Editing a minibinder against an N-acetyltransferase domain

Target, an N-acetyltransferase domain-containing protein from the Terrabacteria group: MGMSVTISAAGAQDAEQILKLQFLCYQREAELYGDYSIQPLTQTLEELRAELSTGYALVARLGDEIVASVRGRVDASGTGRIDKLIVHPRMQGHGLGGRLLNAIEAHCAAELDAKRFRLFSGHRSESNLRLCRRHGYATVATEAVSARLSLITLEKDAAAAEFAASA

Starting minibinder, 84 residues: SDFDRLKKILKNFPSKKSAENFSEQLSKLSNDDLKFLPQDVLSYIEKAKKLGLFKDEKDRKKIVKNAGKILAKFVEKHPELFKD

Backbone model:
Amino acid sequence: MGMSVTISAAGAQDAEQILKLQFLCYQREAELYGDYSIQPLTQTLEELRAELSTGYALVARLGDEIVASVRGRVDASGTGRIDKLIVHPRMQGHGLGGRLLNAIEAHCAAELDAKRFRLFSGHRSESNLRLCRRHGYATVATEAVSARLSLITLEKDAAAAEFAASA
Amino acid sequence: SDFDRLKKILKNFPSKKSAENFSEQLSKLSNDDLKFLPQDVLSYIEKAKKLGLFKDEKDRKKIVKNAGKILAKFVEKHPELFKD
Repeated sequence: MGMSVTISAAGAQDAEQILKLQFLCYQREAELYGDYSIQPLTQTLEELRAELSTGYALVARLGDEIVASVRGRVDASGTGRIDKLIVHPRMQGHGLGGRLLNAIEAHCAAELDAKRFRLFSGHRSESNLRLCRRHGYATVATEAVSARLSLITLEKDAAAAEFAASA
Repeated sequence: SDFDRLKKILKNFPSKKSAENFSEQLSKLSNDDLKFLPQDVLSYIEKAKKLGLFKDEKDRKKIVKNAGKILAKFVEKHPELFKD
């Protein structure tokens, strides 16, 4: 273990690696819910570049390789929407998802004035749900979107996160 | 027609209609034959190739396996493909 993972802001030059990682990471979700046409699998490079230019994203690098990523933006109501928290399968189980989640929350709160954080997960995405709950997220809604998928909305207050971090 | 060409391609597949069977046979198709696959299957494969996922054998096998699942669902909805 000679190399460490570093977390930094994503730039336009990262789009191709992020899209490759995204496509790879969402294969499991597509299989779990039986739908290979979900947006993460059909997003174009041009669409991703546009998203990166108008929002905020973080990447985790192992050397030159992007091995994890997350996206966030804050809406007019002060809600930090976090999505596409992805970790390469070979890097899972090392706490990297939690590190990225903490980092994007910190950015949204400190730089974009988020008052709360919100994310969505499929109801059968068990490891994702466990991660969010360990990080203080609570279910606020569950909505059936198809025969195989219910979408769980999870939220956490930004003030609560700041208090916990300072203790 | 494009549907007729798909029927010809599928006649080379064993009668067992399963994702595993389709995945195995898809890996044997030429590039010229790939273009006659259903659009959902073709778009999935083309996206993966464009992203460079066919360069690594492990990634390629996963993509082909999943393409077989997409094809199996298409065939299930179109039983006429096996009438003649």

The site combined helical target residues, including L19, K20, F23, Q27, E31 and L41, with loop residues such as G34, Y36 and Q43. The binder faced it with its fourth helix (Y44, K47, A48, L51), loop residue L53 and its fifth helix (K62, I63, N66, K69, I70, K73). Every structure and effect described here was computed, and none was measured. Each candidate was made by editing the template, the best design up to that point, and was then compared with it.

1. A19P/Q25V improved predicted binding and became the template. Both positions lay in the binder's second helix and made no lasting contact with the target before or after, so contacts did not explain the gain. Proline restricts the backbone and valine is more hydrophobic than glutamine, so either may have acted through the binder's own fold.

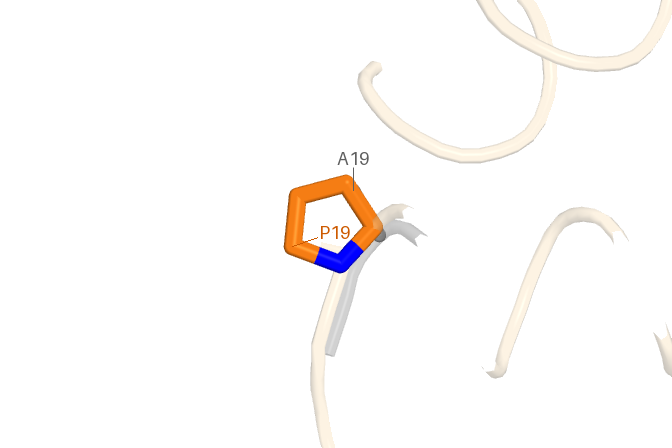
Binder edit A19P, with the old side chain in gray and the new in orange; target residues, blue in the close-ups, are too distant to appear here. Throughout, dashed lines are the polar contacts of just the one model drawn; the text goes by what most predictions agree on, which may be fewer bonds.

2. K47Y/I63V scored far below the template and was dropped. Binder K47 and I63 had both rested against target F23, and K47 had also hydrogen-bonded to the backbone of target L41, T42 and Q43. The candidate could not be placed reliably on the target. Tyrosine lacks lysine's flexible reach and charged tip, while valine is shorter than isoleucine, so either edit could have been responsible.

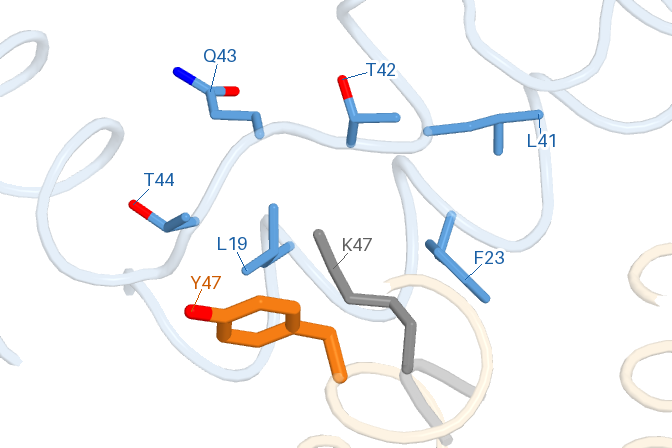
Binder edit K47Y with target L19, F23 and L41 through T44.

3. N31D left predicted binding essentially unchanged and was not retained. This position in the binder's third helix had no persistent target contact as either asparagine or aspartate, which probably explains why the added negative charge mattered so little.

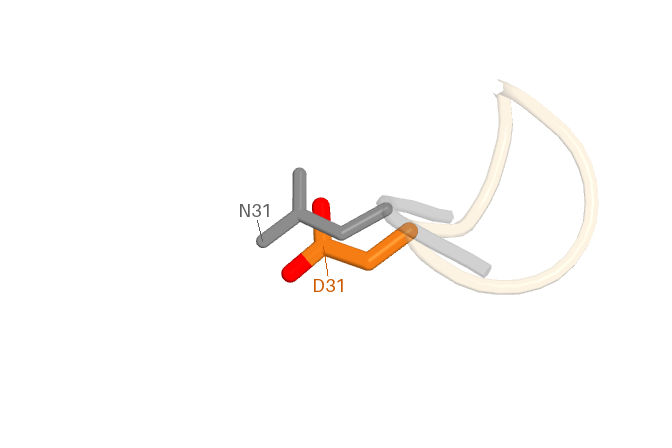
Binder edit N31D, with no target residue near enough to be drawn.

4. I70L/K73F was strongly disfavored by the calculation, and the template stayed. In the binder's fifth helix, I70 had leaned on target Y36, while K73 had donated a hydrogen bond to the backbone of target G34. Phenylalanine removed a positive charge near target R148, but it also removed that donor, and leucine reshaped the side chain that had faced Y36. No dependable pose emerged, and the two effects could not be separated.

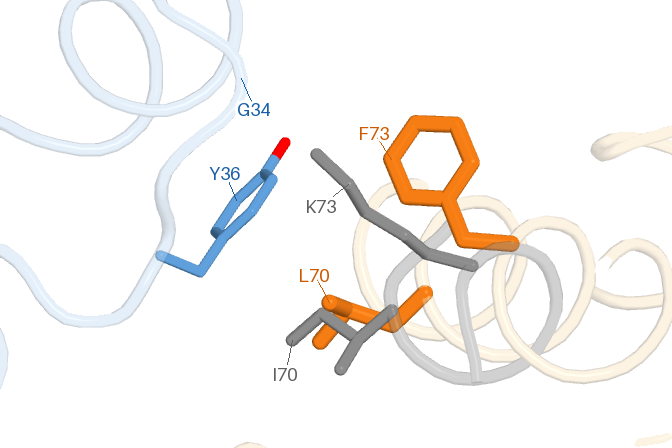
Binder edits I70L/K73F with target G34 and Y36.

5. A48D/N66L underperformed badly in silico and was set aside. Binder A48 had sat against target F23, and binder N66 had hydrogen-bonded to target Q27 and Y36. The edits put a charge at a nonpolar contact and a hydrocarbon at a polar one. Either mismatch might account for the uncertain placement of this candidate.

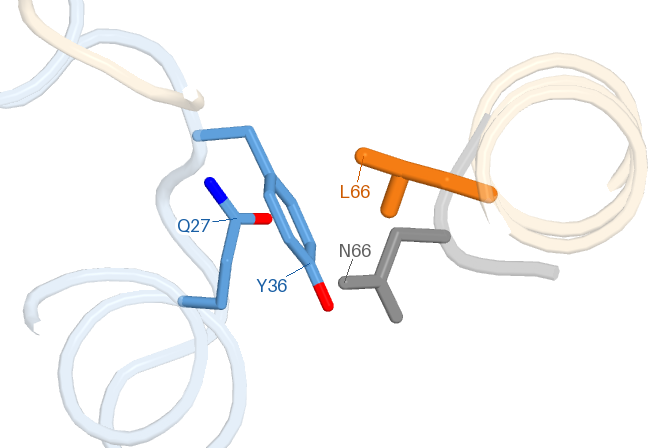
Binder edit N66L, laid onto the template's pose, with target Q27 and Y36.

6. F22Y/D59T scored above the template and replaced it. Binder position 22, in the second helix, still had no steady target contact, and position 59, in the fifth, only grazed target L24 with either side chain. The contact changes came elsewhere: binder I63 now touched target Q27, and binder N66 gained a hydrogen bond to target E31 as binder K69 lost its salt bridge to that residue. A small resettling of the fifth helix may have helped, though neither edit could be credited alone.

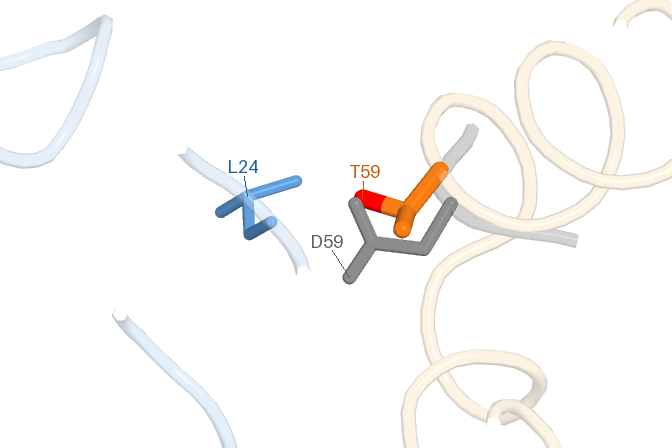
Binder edit D59T with target L24.

7. L51F sharply reduced predicted binding and was not kept. The phenylalanine, in the binder's fourth helix, met the same target residues as the leucine had: L19, K20 and F23. However, binder I63 lost touch with target F23, and binder N66 lost its bond to target E31. The ring was suitably hydrophobic, but its shape apparently disturbed the fit of the neighboring helix.

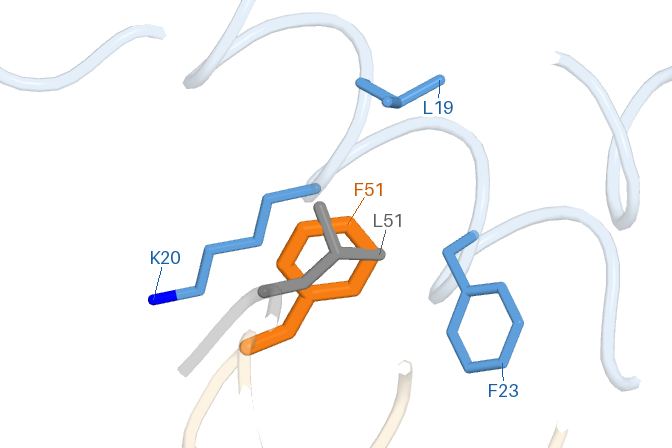
Binder edit L51F with target L19, K20 and F23.

8. With A48V/L51I, the candidate fell far below the template and was discarded. Both original side chains had lain against target F23, with binder L51 also reaching target L19 and K20. Valine and isoleucine branch close to the backbone, which may have crowded this patch, although the modelled pose was too uncertain to show it.

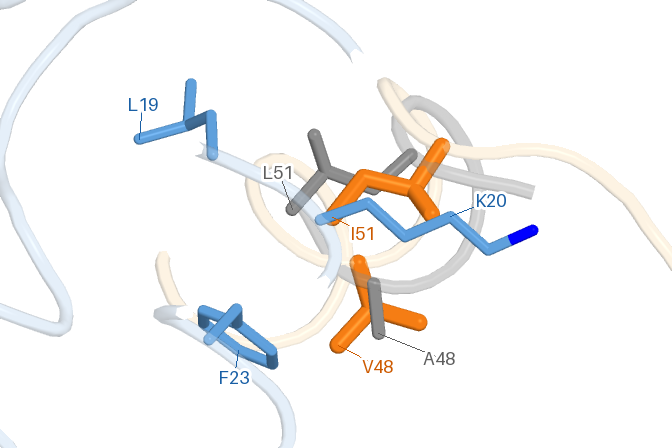
Binder edits A48V/L51I, laid onto the template's pose, with target L19, K20 and F23.

9. The calculation heavily disfavored Y44K/I70M, so neither edit was carried forward. Binder Y44 had spanned target F23, Q27 and Y36 and hydrogen-bonded to Q27, while binder I70 had also touched Y36. Both replacements were flexible chains, and lysine offered a charge in place of a broad ring. No convincing complex was obtained, perhaps because support for the target's aromatic side chains had weakened.

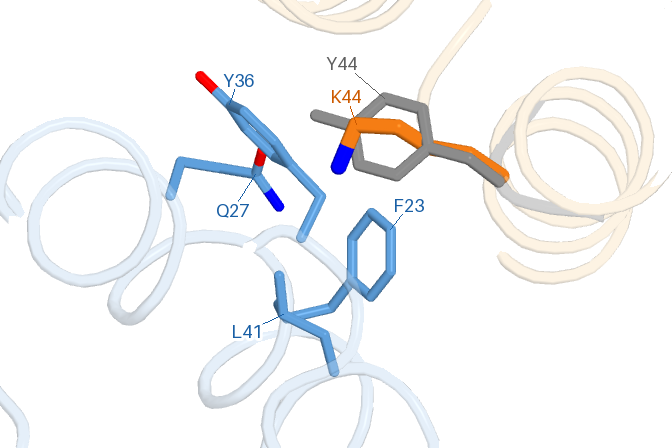
Binder edit Y44K, laid onto the template's pose, with target F23, Q27, Y36 and L41.

10. I63D caused a large drop in predicted binding and was rejected. Binder I63 had packed against target F23 and Q27, whereas the aspartate candidate had no trustworthy pose. A carboxylate is costly to shield from water, so this single edit suggested that the surroundings of target F23 were poorly suited to a short, charged side chain.

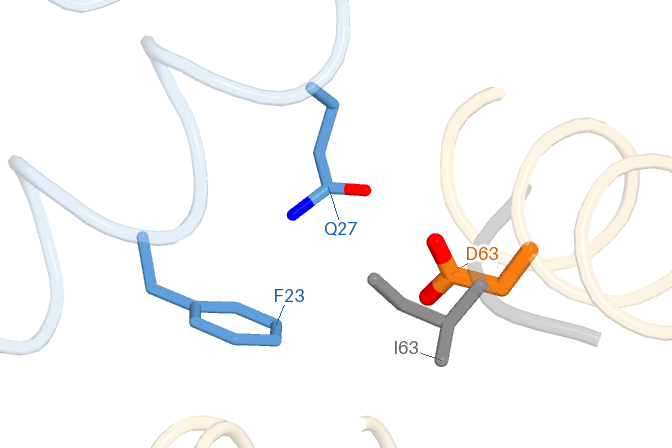
Binder edit I63D, laid onto the template's pose, with target F23 and Q27.

11. A48M/K62N underperformed by a wide margin in silico, leaving the template in place. Methionine needed much more room than binder A48 had occupied beside target F23. Asparagine could not preserve the salt bridge from binder K62 to target E31, and was shorter than the lysine that had touched target Q27. The binder's position became uncertain, and either crowding or the lost charge pair could have been the cause.

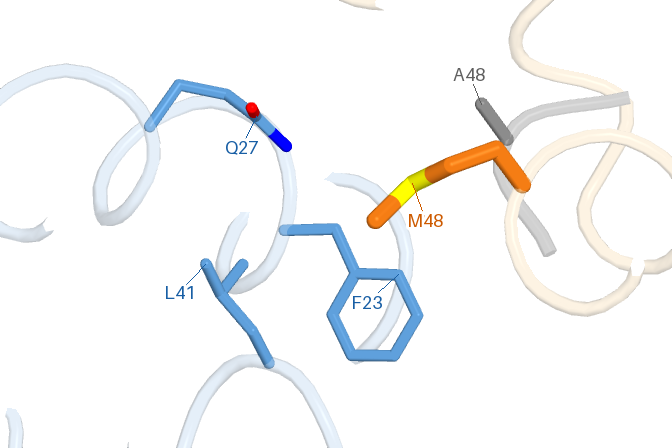
Binder edit A48M with target F23, Q27 and L41.

12. L53Q/K73H scored well below the template and went no further. In the binder's loop, Q53 still touched target F23 but traded leucine's packing on target K20 for a hydrogen bond to its backbone. Binder H73 did not keep lysine's bond to target G34. Target E31 also switched partners, from binder N66 back to K69. The new polar contacts evidently did not make up for what was lost.

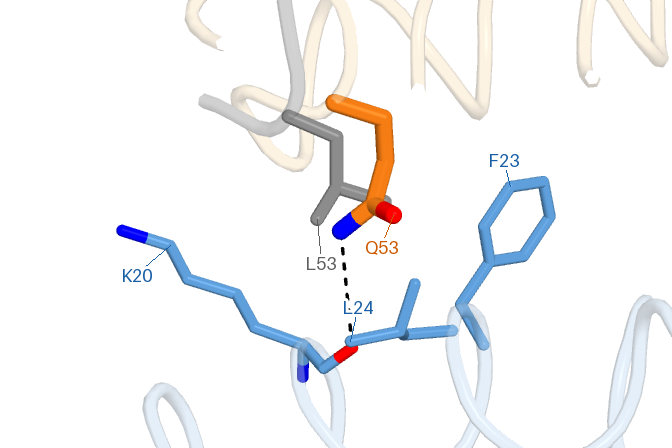
Binder edit L53Q with target K20, F23 and L24.

13. Predicted binding was reduced by K47M/L53M, which was not adopted. Both methionines preserved the nonpolar contacts, binder M47 with target F23 and binder M53 with target K20 and F23. However, M47 could not hydrogen-bond to the backbone of target L41, T42 and Q43. Binder I63 also lost target Q27, and binder N66 its bond to target E31. The missing lysine amine was a plausible cause, but L53M may have contributed.

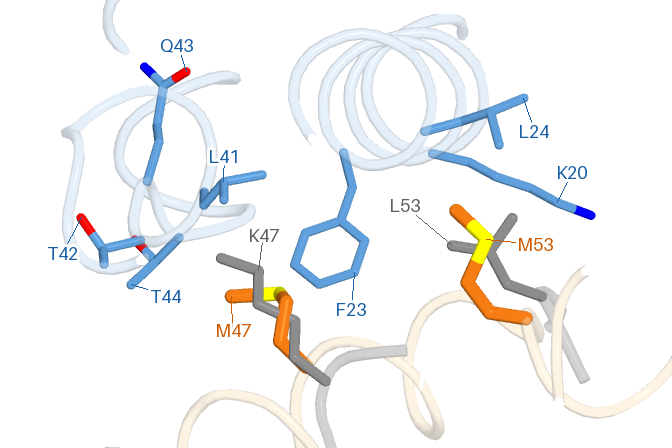
Binder edits K47M/L53M with target K20, F23, L24 and L41 through T44.

14. L51V was strongly disfavored by the calculation, and leucine was retained. Valine still reached target L19, K20 and F23, but binder K47 lost its bonds to the backbone of target L41 and T42, and binder I63 slipped off target F23. Since both a smaller and a larger side chain had fared poorly here, leucine's particular shape seemed to keep the surrounding contacts aligned.

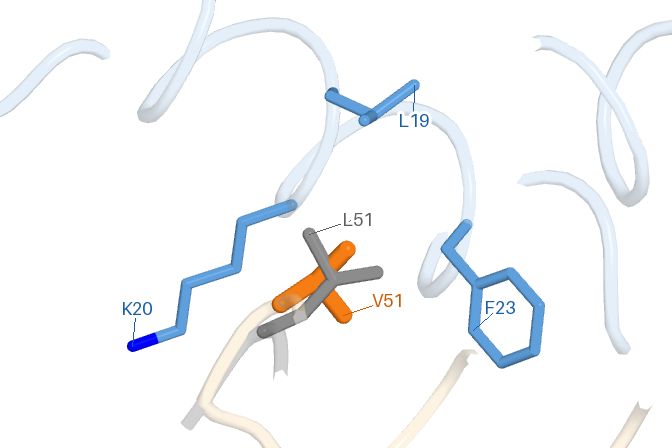
Binder edit L51V with target L19, K20 and F23.

15. K47F/L51V likewise scored far below the template and was dropped. It shortened the side chain facing target L19, K20 and F23, and replaced binder K47 with a ring unable to donate hydrogen bonds to the target backbone. No reliable pose remained. Because L51V had already been very damaging alone, the result said little about K47F itself.

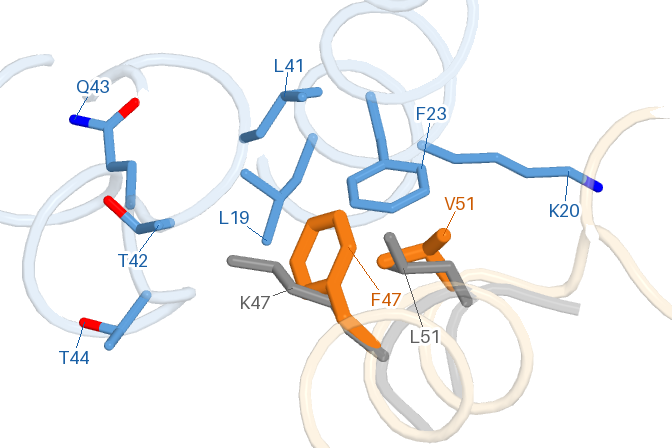
Binder edits K47F/L51V, laid onto the template's pose, with target L19, K20, F23 and L41 through T44.

16. For Y44K/L53K, predicted binding fell steeply, and the template was kept. Binder Y44 and L53 had both covered part of target F23, and L53 had also lain along target K20. The edits brought positive charges to a largely nonpolar patch, one of them beside the target's own lysine. This may be why the complex could not be modelled with confidence.

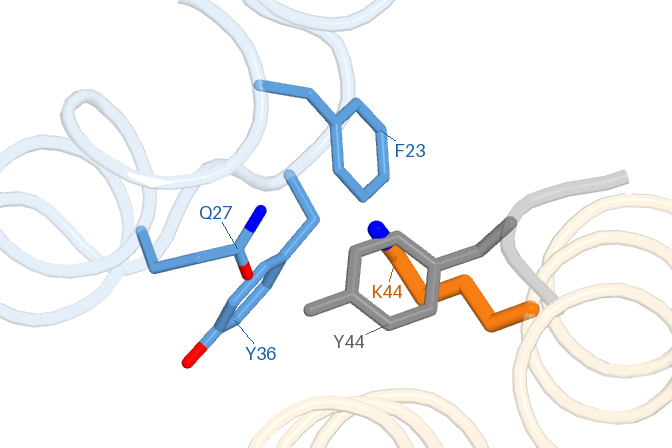
Binder edit Y44K, laid onto the template's pose, with target F23, Q27 and Y36.

17. Y44F outperformed the template in silico and took its place. Binder F44 kept the packing against target F23, Q27 and Y36 but, lacking the hydroxyl, gave up the hydrogen bond to Q27. Binder I63 also lost contact with target F23 and Q27, so no added contact explained the gain. Together with the lysine candidates, this suggested that the ring was what mattered, and that the hydroxyl's bond may not have repaid the cost of taking it out of water.

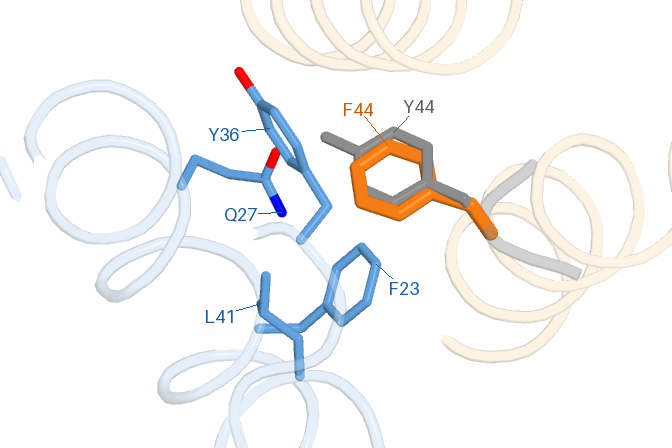
Binder edit Y44F with target F23, Q27, Y36 and L41.

The best design overall carried A19P/F22Y/Q25V/Y44F/D59T. It scored far above the starting binder, and its interface was predicted with confidence.

Final sequence: SDFDRLKKILKNFPSKKSPENYSEVLSKLSNDDLKFLPQDVLSFIEKAKKLGLFKDEKTRKKIVKNAGKILAKFVEKHPELFKD

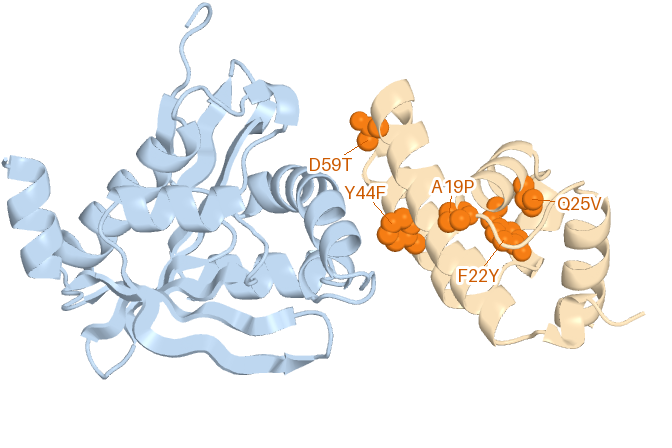
The whole final complex, with the target in pale blue, the binder in pale orange and the side chains that differ from the start as orange spheres.

For this target, the predictions favored a closely fitted nonpolar surface around its F23. On the binder, that meant an aromatic ring at 44, preferably phenylalanine, and leucine at 51, with alanine at 48 and leucine at 53 supported less directly because they were only edited in pairs. At the edges, the favored design kept binder K47 bonded to the backbone of target L41, T42 and Q43, binder N66 bonded to target Q27, E31 and Y36, and binder K69 and I70 against target Y36.

The calculations argued against enlarging or shrinking binder L51 and against aspartate at binder position 63. More tentatively, they disfavored bulk at 48, charge at 44, 48 or 53, and losing the hydrogen-bonding side chains at 47, 66 or 73. Apart from Y44F, the predicted gains came from edits with little or no target contact, made while the interface side chains were left intact.